User: The target is the DUF4760 domain-containing protein from Escherichia coli.

Target sequence: MQYIESLHTLKQVHRSGKSFRSYVFPCDGCIITDEEMAERRKFQYILNFYERVAVSIREGIYDEKMIKRTSYTTVVETYDIAEPLIKAIRESINSDTTYQEFEWLVRRWKANPLRKNESEFK

Starting minibinder: NRELKILKTKKKELLADKKSYTTEVFLLSQYMQRLLDLKKKKKKKGESTKEVDKAYKKAKAYYQDMINNDLKPVNKEIKEVDKLIKEVEAAQ

The predicted pose of the binder on its target:
Amino acid sequence: MQYIESLHTLKQVHRSGKSFRSYVFPCDGCIITDEEMAERRKFQYILNFYERVAVSIREGIYDEKMIKRTSYTTVVETYDIAEPLIKAIRESINSDTTYQEFEWLVRRWKANPLRKNESEFK
Amino acid sequence: NRELKILKTKKKELLADKKSYTTEVFLLSQYMQRLLDLKKKKKKKGESTKEVDKAYKKAKAYYQDMINNDLKPVNKEIKEVDKLIKEVEAAQ
């Protein structure tokens, strides 16, 4: 259930309007609360989860067509929601490549969206 | 060939885990430094540092937990997978 809980937390924070950037760059003089630290751990769990999925897809271990059919919307929406967090993390650690496999997968799927009349459907 | 592909993919997944853990450790060290700076500011103003000290202690504990329970194990796993990859490659 850690995947489901982490995804729920990401979406819940997104709906609240709270800045994902603030989890990396808190306001001057601010202390990160216990709840915010727990939320940040869940964000990193979900980002690392999709990074690993993207690696396995790139390497041909996972059936990309099957995963795309069942998960296209969730994967793309999760990245779009989390993109400000990813950018803030990259800025903070001065890295262009943090979560680049997840980004690669999303760009790949956006370039070739899921289509209703795909021939591989039975 | 399939065994080698599975091992190399596992290594890449472990490297992604390591990168995530290293990223959080770095973010925690930056936050800990911000708390030390905030403590200095509060001392100059004659304000209590109790809340800052508590936050620093928690951040340091989390930092150490990640070193011991995430980074050290993933580094060990990477070494084990590397050894297996080299054994498979040498058997060709």
């Amino acid at each position: 259930m850690q995947y489901i809980e982490s995804l729920h937390t990401l979406k819940q924070v997104h709906r609240s309007g709270k800045s994902f950037r603030s989890y990396v760059f808190p306001c001057d003089g601010c202390i990160i609360t216990d709840e915010e630290m727990a939320e940040r751990r869940k964000f990193q769990y979900i980002l690392n989860f999709y990074e690993r999925v993207a690696v396995s897809i790139r390497e041909g271990i996972y059936d990309e067509k099957m995963i795309k059919r069942t998960s296209y919307t969730t994967v793309v929406e999760t990245y779009d929601i989390a993109e400000p967090l990813i950018k803030a993390i990259r800025e903070s650690i001065n890295s262009d490549t943090t979560y680049q496999e997840f980004e690669w997968l999303v760009r790949r799927w956006k370039a070739n969206p899921l289509r209703k009349n795909e021939s591989e459907f039975k | 060939n399939r065994e080698l592909k599975i091992l190399k993919t596992k290594k890449k997944e472990l490297l992604a885990d390591k990168k995530s853990y290293t990223t959080e450790v770095f973010l925690l060290s930056q936050y800990m430094q911000r708390l030390l700076d905030l403590k200095k500011k509060k001392k100059k103003k004659g304000e209590s540092t109790k809340e800052v000290d508590k936050a620093y202690k928690k951040a340091k504990a989390y930092y150490q937990d990640m070193i011991n329970n995430d980074l050290k194990p993933v580094n060990k796993e990477i070494k084990e997978v590397d050894k297996l990859i080299k054994e498979v490659e040498a058997a060709q």

Model: Every structure and binding outcome here comes from computed predictions, not from measurement.

User: In round 1, binder Lys12 forms a salt bridge with target Glu59, while binder Tyr31 touches target Ile32 and Met37 and hydrogen-bonds to the Ile32 backbone. If we introduce Lys12Tyr and Tyr31Leu, should we expect improvement?

Model: No, expect a large decline. Tyr12 lies against target Glu59 and Ile61, and Leu31 still touches Ile32 and Met37. The salt bridge and backbone hydrogen bond both disappear, and either loss could contribute.

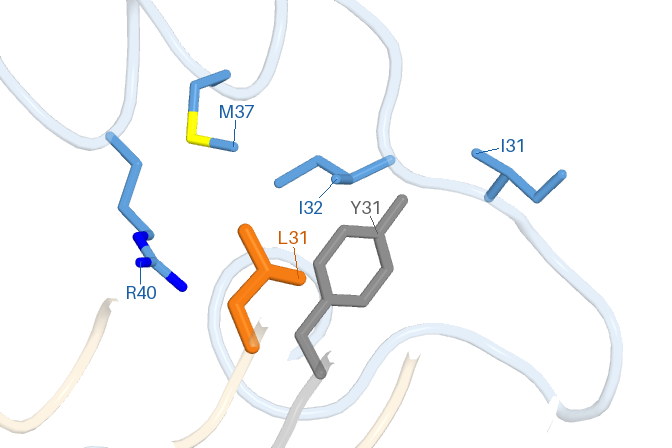
Tyr31Leu is shown with the old side chain gray, the new one orange, and target Ile31, Ile32, Met37 and Arg40 blue. These views use one predicted model apiece and draw its polar contacts as dashes; some don't hold up in repeat predictions, and the text doesn't count them.

User: Round 2 changes only Tyr31, the partner of target Ile32 and Met37. After Tyr31Leu, does the starting design bind more or less avidly?

Model: Less avidly, the prediction suggests. Leucine keeps those nonpolar contacts but has no hydroxyl for the Ile32 backbone, so that hydrogen bond probably matters.

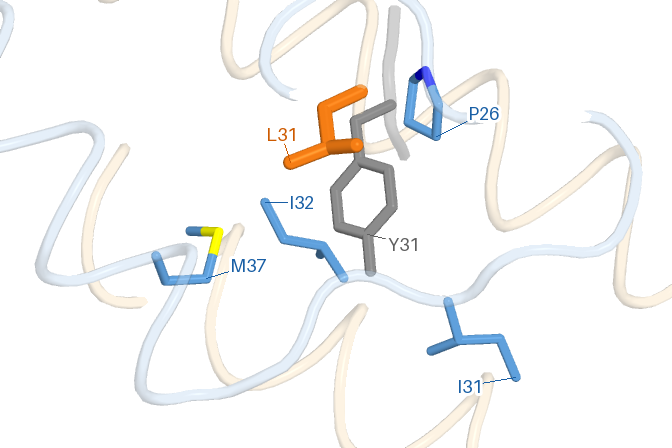
Tyr31Leu appears beside target Pro26, Ile31, Ile32 and Met37.

User: Binder Gln30 only grazes target Ser92. Is the Gln30Ser variant in round 3 going to bind worse?

Model: No, about equally, by prediction. Ser30 hydrogen-bonds to Ser92, but binder Thr9 and Glu13 lose some packing, which may offset it. The starting design remains the running best.

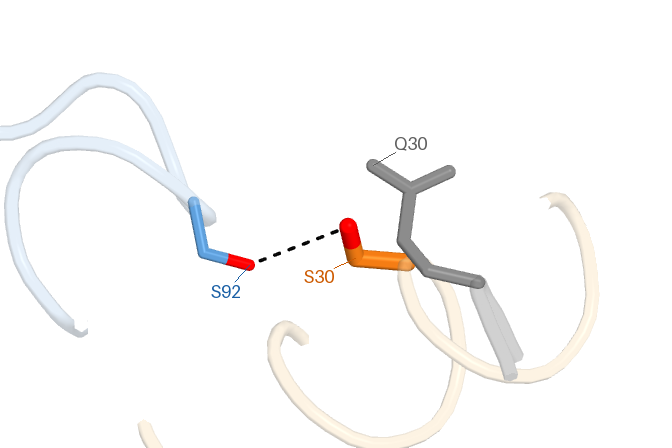
Gln30Ser appears beside target Ser92.

User: Binder Arg34 rests on target Pro26 and hydrogen-bonds to the Cys30 backbone. Would Arg34Tyr, in round 4, make binding worse or better?

Model: Better, as modelled, and it joins the running best. Tyr34 sits against target Pro26 and Cys30 and hydrogen-bonds to the backbone of Cys27, Gly29 and Cys30. A rigid ring with a polar tip seems to suit this loop, which offers both nonpolar surface and accessible backbone.

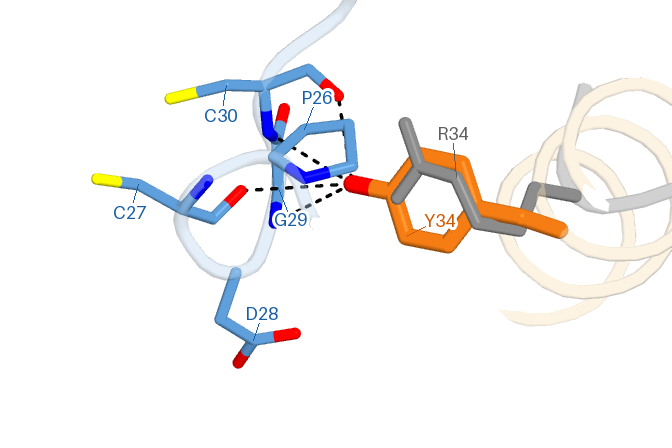
Arg34Tyr is drawn with the target loop from Pro26 to Cys30.

User: Binder Thr23 touches target Ile93, and binder Leu27 touches Ile89 and Ile93. If round 5 introduces Thr23Asp and Leu27Phe, should we expect improvement?

Model: Yes, improvement is expected, and both are carried forward. Asp23 stays against Ile93, while Phe27 reaches target Val24, Ile32 and Arg40. The larger ring may fill that space better, though neither mutation is tried alone.

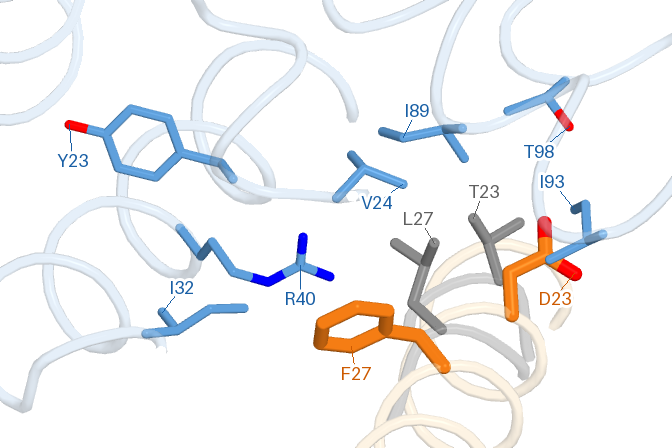
Thr23Asp and Leu27Phe appear with target residues including Val24, Ile32, Arg40, Ile89 and Ile93.

User: Binder Lys12 pairs with target Glu59, and binder Lys41 brushes target Asp28. After Lys12Arg and Lys41Glu in round 6, is binding more or less avid?

Model: Less avid, it seems from the prediction. The binder docks differently, and neither new residue holds a steady contact. Glu41 might be repelled by Asp28, or arginine might fit poorly at position 12; the pair leaves this open.

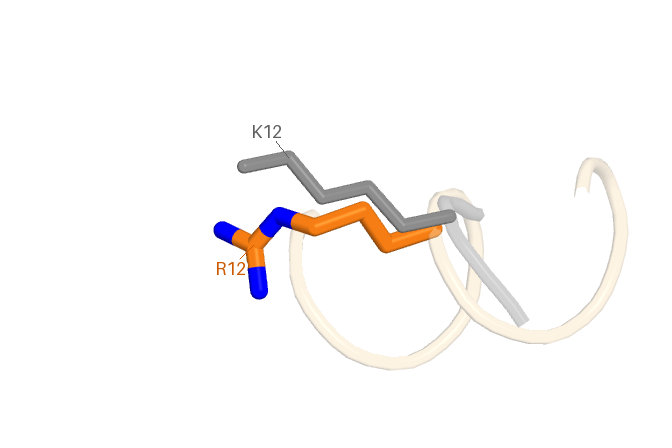
Lys12Arg is shown with the old binder laid onto the new pose and no target residue close enough to draw.

User: Binder Gln30 and Lys50 have no steady target contact in the running best. Is round 7's variant, Gln30Lys with Lys50Asp, going to bind worse?

Model: No, it is predicted to bind better, and both mutations are kept. Lys30 hydrogen-bonds to the backbone of target Ser92, while Asp50 makes no lasting contact. Lysine's reach may help, but an indirect effect of the charge reversal at position 50 is also possible.

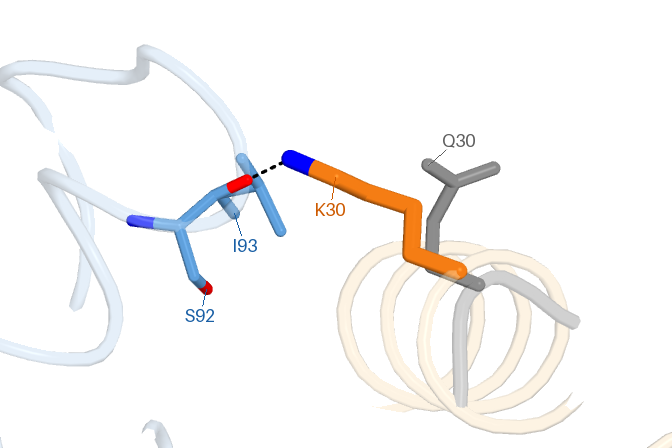
Gln30Lys appears beside target Ser92 and Ile93.

User: Binder Glu24 forms a salt bridge with target Arg40. Hypothetically, would Glu24Gln in round 8 make binding worse or better?

Model: Worse, by prediction. The binder shifts, with Gln24 against target Phe49 and Arg52 and hydrogen-bonded to the Phe49 backbone. Since glutamine is nearly the same size as glutamate, the charge probably helps hold the binder in place.

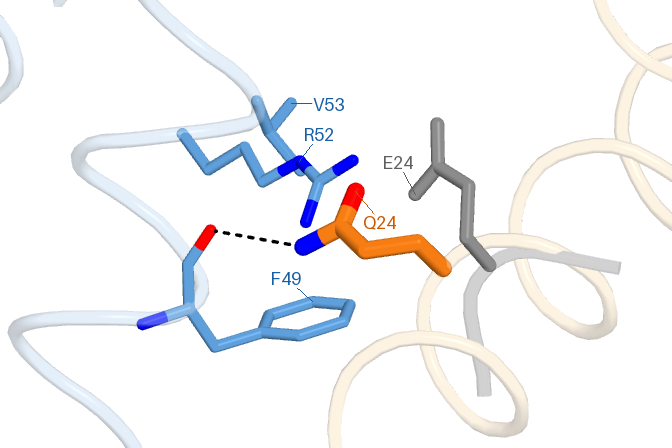
Glu24Gln appears with target Phe49, Arg52 and Val53, the old binder overlaid on the new pose.

User: Binder Glu13 lies against target Arg52 and Val55 and hydrogen-bonds to Ser56; binder Lys40 has no steady partner. Should we expect Glu13Thr and Lys40Ala to help in round 9?

Model: No, expect no meaningful change, so neither is kept. Thr13 retains the packing without the Ser56 hydrogen bond, suggesting that this bond is dispensable.

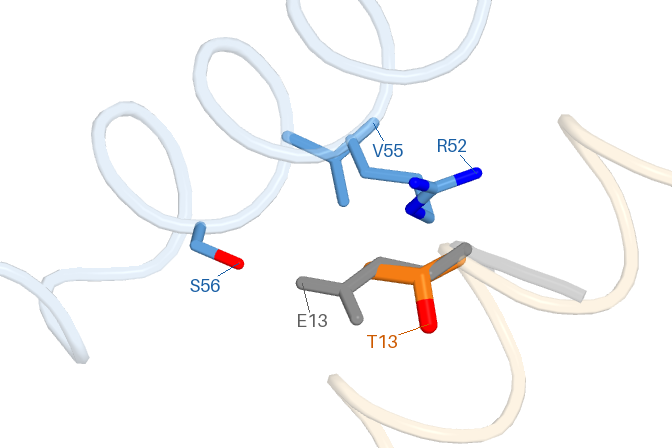
Glu13Thr appears beside target Arg52, Val55 and Ser56.

User: Round 10 changes the same Glu13 along with binder Leu35, which skims target Ile31. After Glu13Asp and Leu35Val, does the binder bind more or less avidly?

Model: Less avidly, as modelled. In an altered pose, Asp13 has no stable contact and Val35 meets target Met66. Aspartate may offer too little nonpolar surface for Arg52 and Val55, though Leu35Val could also be responsible.

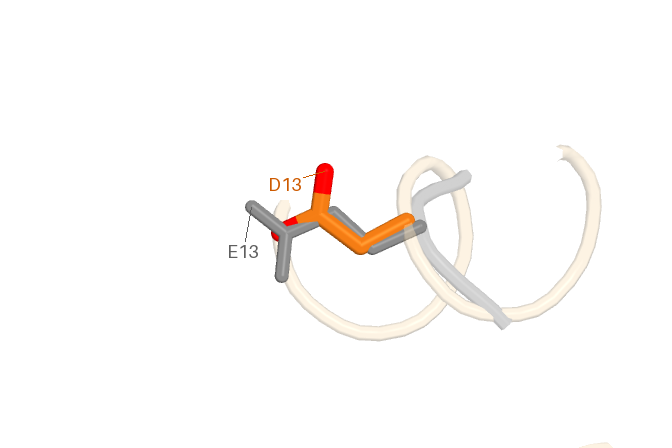
Glu13Asp is shown with the old binder overlaid on the new pose and no target residue within drawing range.

User: Round 11 changes only binder Glu13, beside target Arg52, Val55 and Ser56. Is the Glu13Tyr variant going to bind worse?

Model: Yes, worse, the prediction says. Tyr13 keeps both the packing and the Ser56 hydrogen bond, so the contacts do not explain the decline.

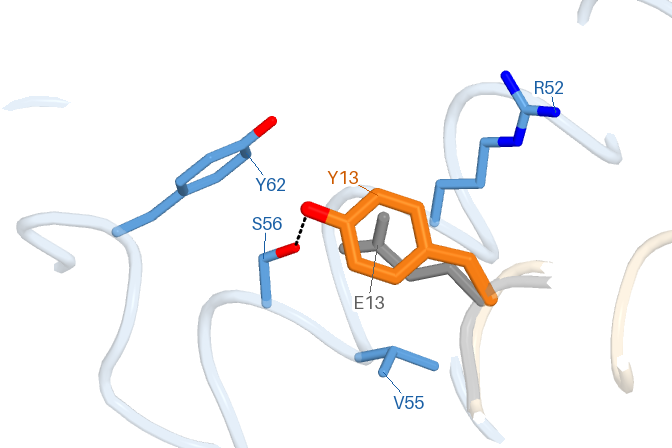
Glu13Tyr appears with the target's Arg52, Val55, Ser56 and Tyr62.

User: Binder Phe26 rests on target Ile93, and binder Asp70 forms a salt bridge with target Arg41. Would Phe26Leu and Asp70Ser in round 12 make binding worse or better?

Model: Far worse, by prediction. Leu26 touches target Met1 instead, Ser70 loses the salt bridge, and binder Lys30 lets go of target Ser92. Either mutation could be unsettling the interface.

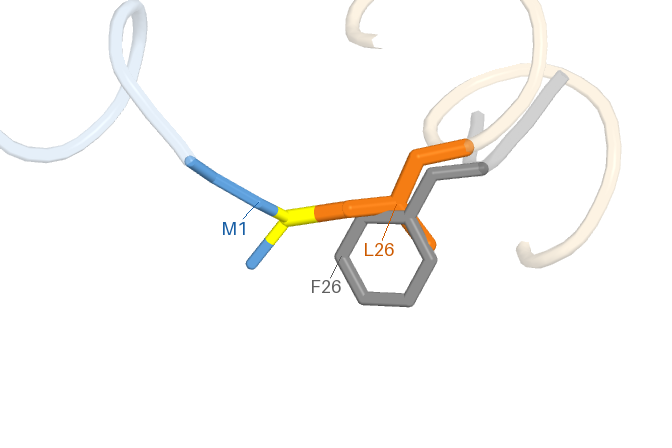
Phe26Leu appears with target Met1, the old binder overlaid on the new pose.

User: Binder Met66 only just reaches target Arg41 and Gln44. If round 13 introduces Met66Tyr, should we expect improvement?

Model: No, expect no meaningful change. Tyr66 settles against both and hydrogen-bonds to Gln44, but binder Tyr62 loses its contact with Arg41. This may simply trade one interaction for another, and Met66 stays.

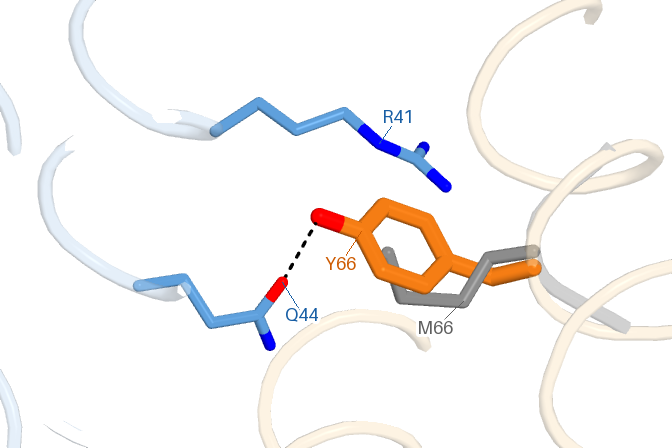
Met66Tyr appears beside target Arg41 and Gln44.

User: Binder Tyr62 lies against target Met37 and Arg41. After Tyr62Gln in round 14, is binding more or less avid?

Model: Apparently neither; predicted binding looks unchanged. Gln62 keeps only the Met37 contact, so the ring's contact with Arg41 probably adds little. The running best stands.

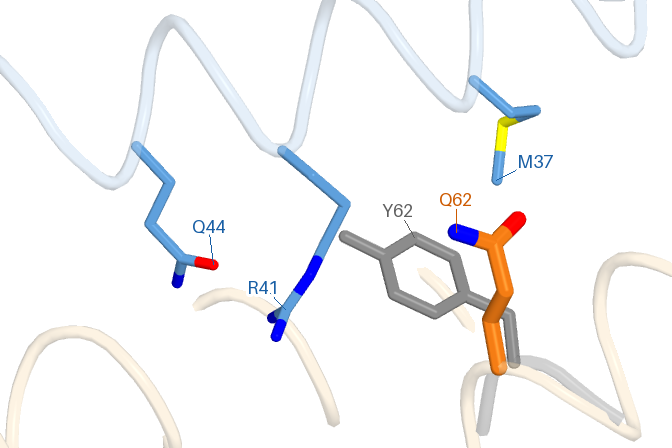
Tyr62Gln is drawn with target Met37, Arg41 and Gln44.

User: Binder Ile6 makes glancing contact with target Ile61. Is the Ile6Leu variant in round 15 going to bind worse?

Model: No, about equally, as computed, and it is not kept. Leu6 rests more fully on Ile61, but extra packing near this end of the helix seems to count for little.

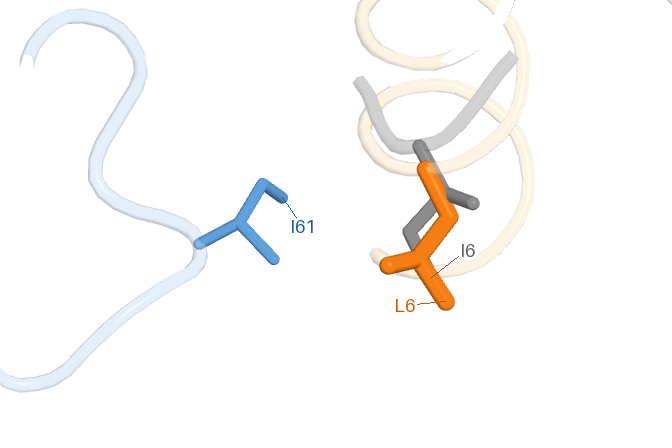
Ile6Leu appears beside target Ile61.

User: Round 16 returns to binder Phe26, which leans on target Ile93. Would Phe26Lys make binding worse or better?

Model: Neither, by prediction, so Phe26 stays. Lys26 still touches Ile93, presumably through its hydrocarbon stem, so a ring seems unnecessary. That casts suspicion on Asp70Ser in round 12, although leucine may behave differently from lysine. Binder Lys30 also loses its bond to target Ser92 here, a reason for caution in crediting that bond for round 7.

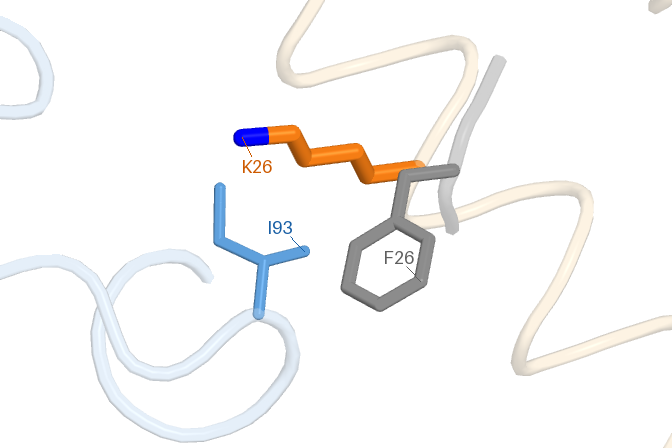
Phe26Lys appears beside target Ile93.

User: Binder Glu13 contacts target Arg52, Val55 and Ser56, and binder Leu38 touches target Gly29. Should we expect Glu13Leu and Leu38Thr to improve the binder in round 17?

Model: No, expect no meaningful change, and neither is carried forward. Leu13 keeps Arg52 and Val55, and Thr38 keeps Gly29. As with threonine at position 13, packing appears sufficient without the charge or the hydrogen bond.

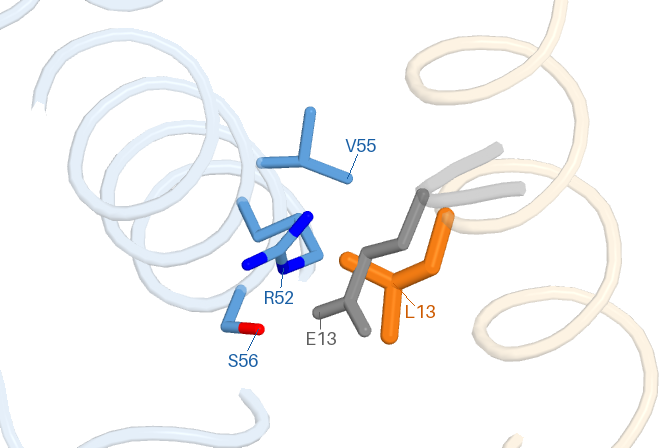
Glu13Leu is drawn with target Arg52, Val55 and Ser56.

User: Binder Asp17 forms a salt bridge with target Arg52, while binder Tyr34 touches target Pro26 and hydrogen-bonds to the Gly29 and Cys30 backbone. After Asp17Thr and Tyr34Ser in round 18, is binding more or less avid?

Model: Far less avid, the prediction suggests. The binder sits differently, with Thr17 lacking a steady partner and Ser34 just grazing target Thr70. Removing widely separated anchors together is a plausible cause, but their shares cannot be separated.

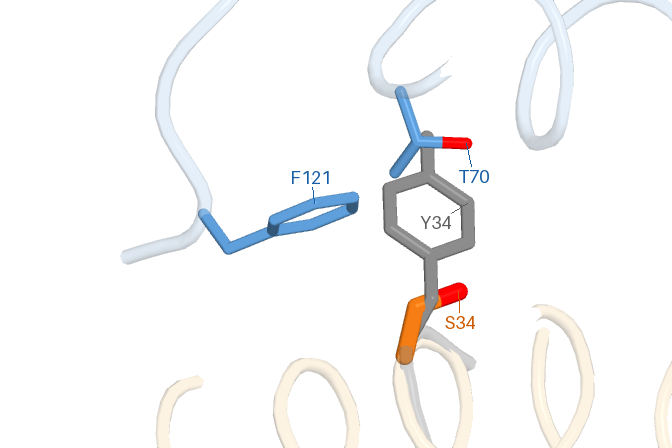
Tyr34Ser appears with target Thr70 and Phe121, the old binder overlaid on the new pose.

User: Binder Asp17 pairs with target Arg52, and binder Lys19 hydrogen-bonds to target Ser95 and touches Thr97. Is round 19's variant, Asp17Glu with Lys19Arg, going to bind worse?

Model: Yes, worse, as modelled. Arg19 hydrogen-bonds to target Ser95, Thr97 and Thr98, but Glu17 scarcely meets Arg52. The longer acid may misplace its charge, costing more than the new hydrogen bonds return, though neither mutation is isolated.

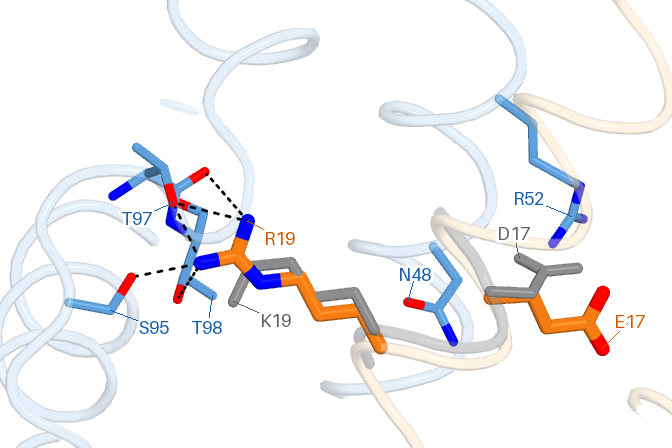
Asp17Glu and Lys19Arg appear with target Asn48, Arg52, Ser95, Thr97 and Thr98.

User: Which design is best overall, and what does this target want from a binder?

Model: The best is the round 7 design, carrying Thr23Asp, Leu27Phe, Gln30Lys, Arg34Tyr and Lys50Asp. It is predicted to bind far better than the start, with a confidently modelled interface.

Final sequence: NRELKILKTKKKELLADKKSYTDEVFFLSKYMQYLLDLKKKKKKKGESTDEVDKAYKKAKAYYQDMINNDLKPVNKEIKEVDKLIKEVEAAQ

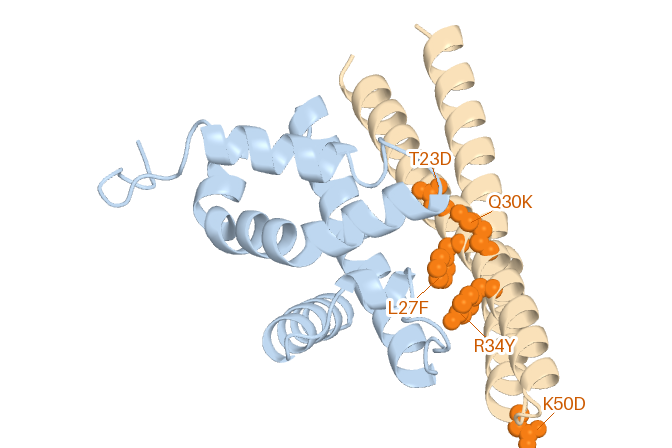
The final complex shows the target in pale blue, the binder in pale orange, and side chains that differ from the start as orange spheres.

The binder's first helix carries most of the interface. The predictions favor tyrosines at binder positions 31 and 34, combining packing with backbone hydrogen bonds along the target loop from Pro26 to Ile32. They also favor Phe27, against target Val24, Ile32 and Arg40, together with Asp23, and Lys30, near target Ser92, together with Asp50, each supported only as a pair.

They favor keeping the salt bridges from binder Glu24, Asp17 and Asp70 to target Arg40, Arg52 and Arg41, respectively, and from binder Lys12 to target Glu59. The evidence is clearest for Glu24, the only one changed alone.

Binder position 13 accepts glutamate, threonine or leucine, and positions 6, 26, 38, 62 and 66 show some tolerance. The predictions argue against tyrosine and possibly aspartate at 13, against leucine at 31, and against neutralizing the salt bridges. Even swaps that preserve charge at 12 and 17 deserve caution, and an added contact does not by itself mean better predicted binding.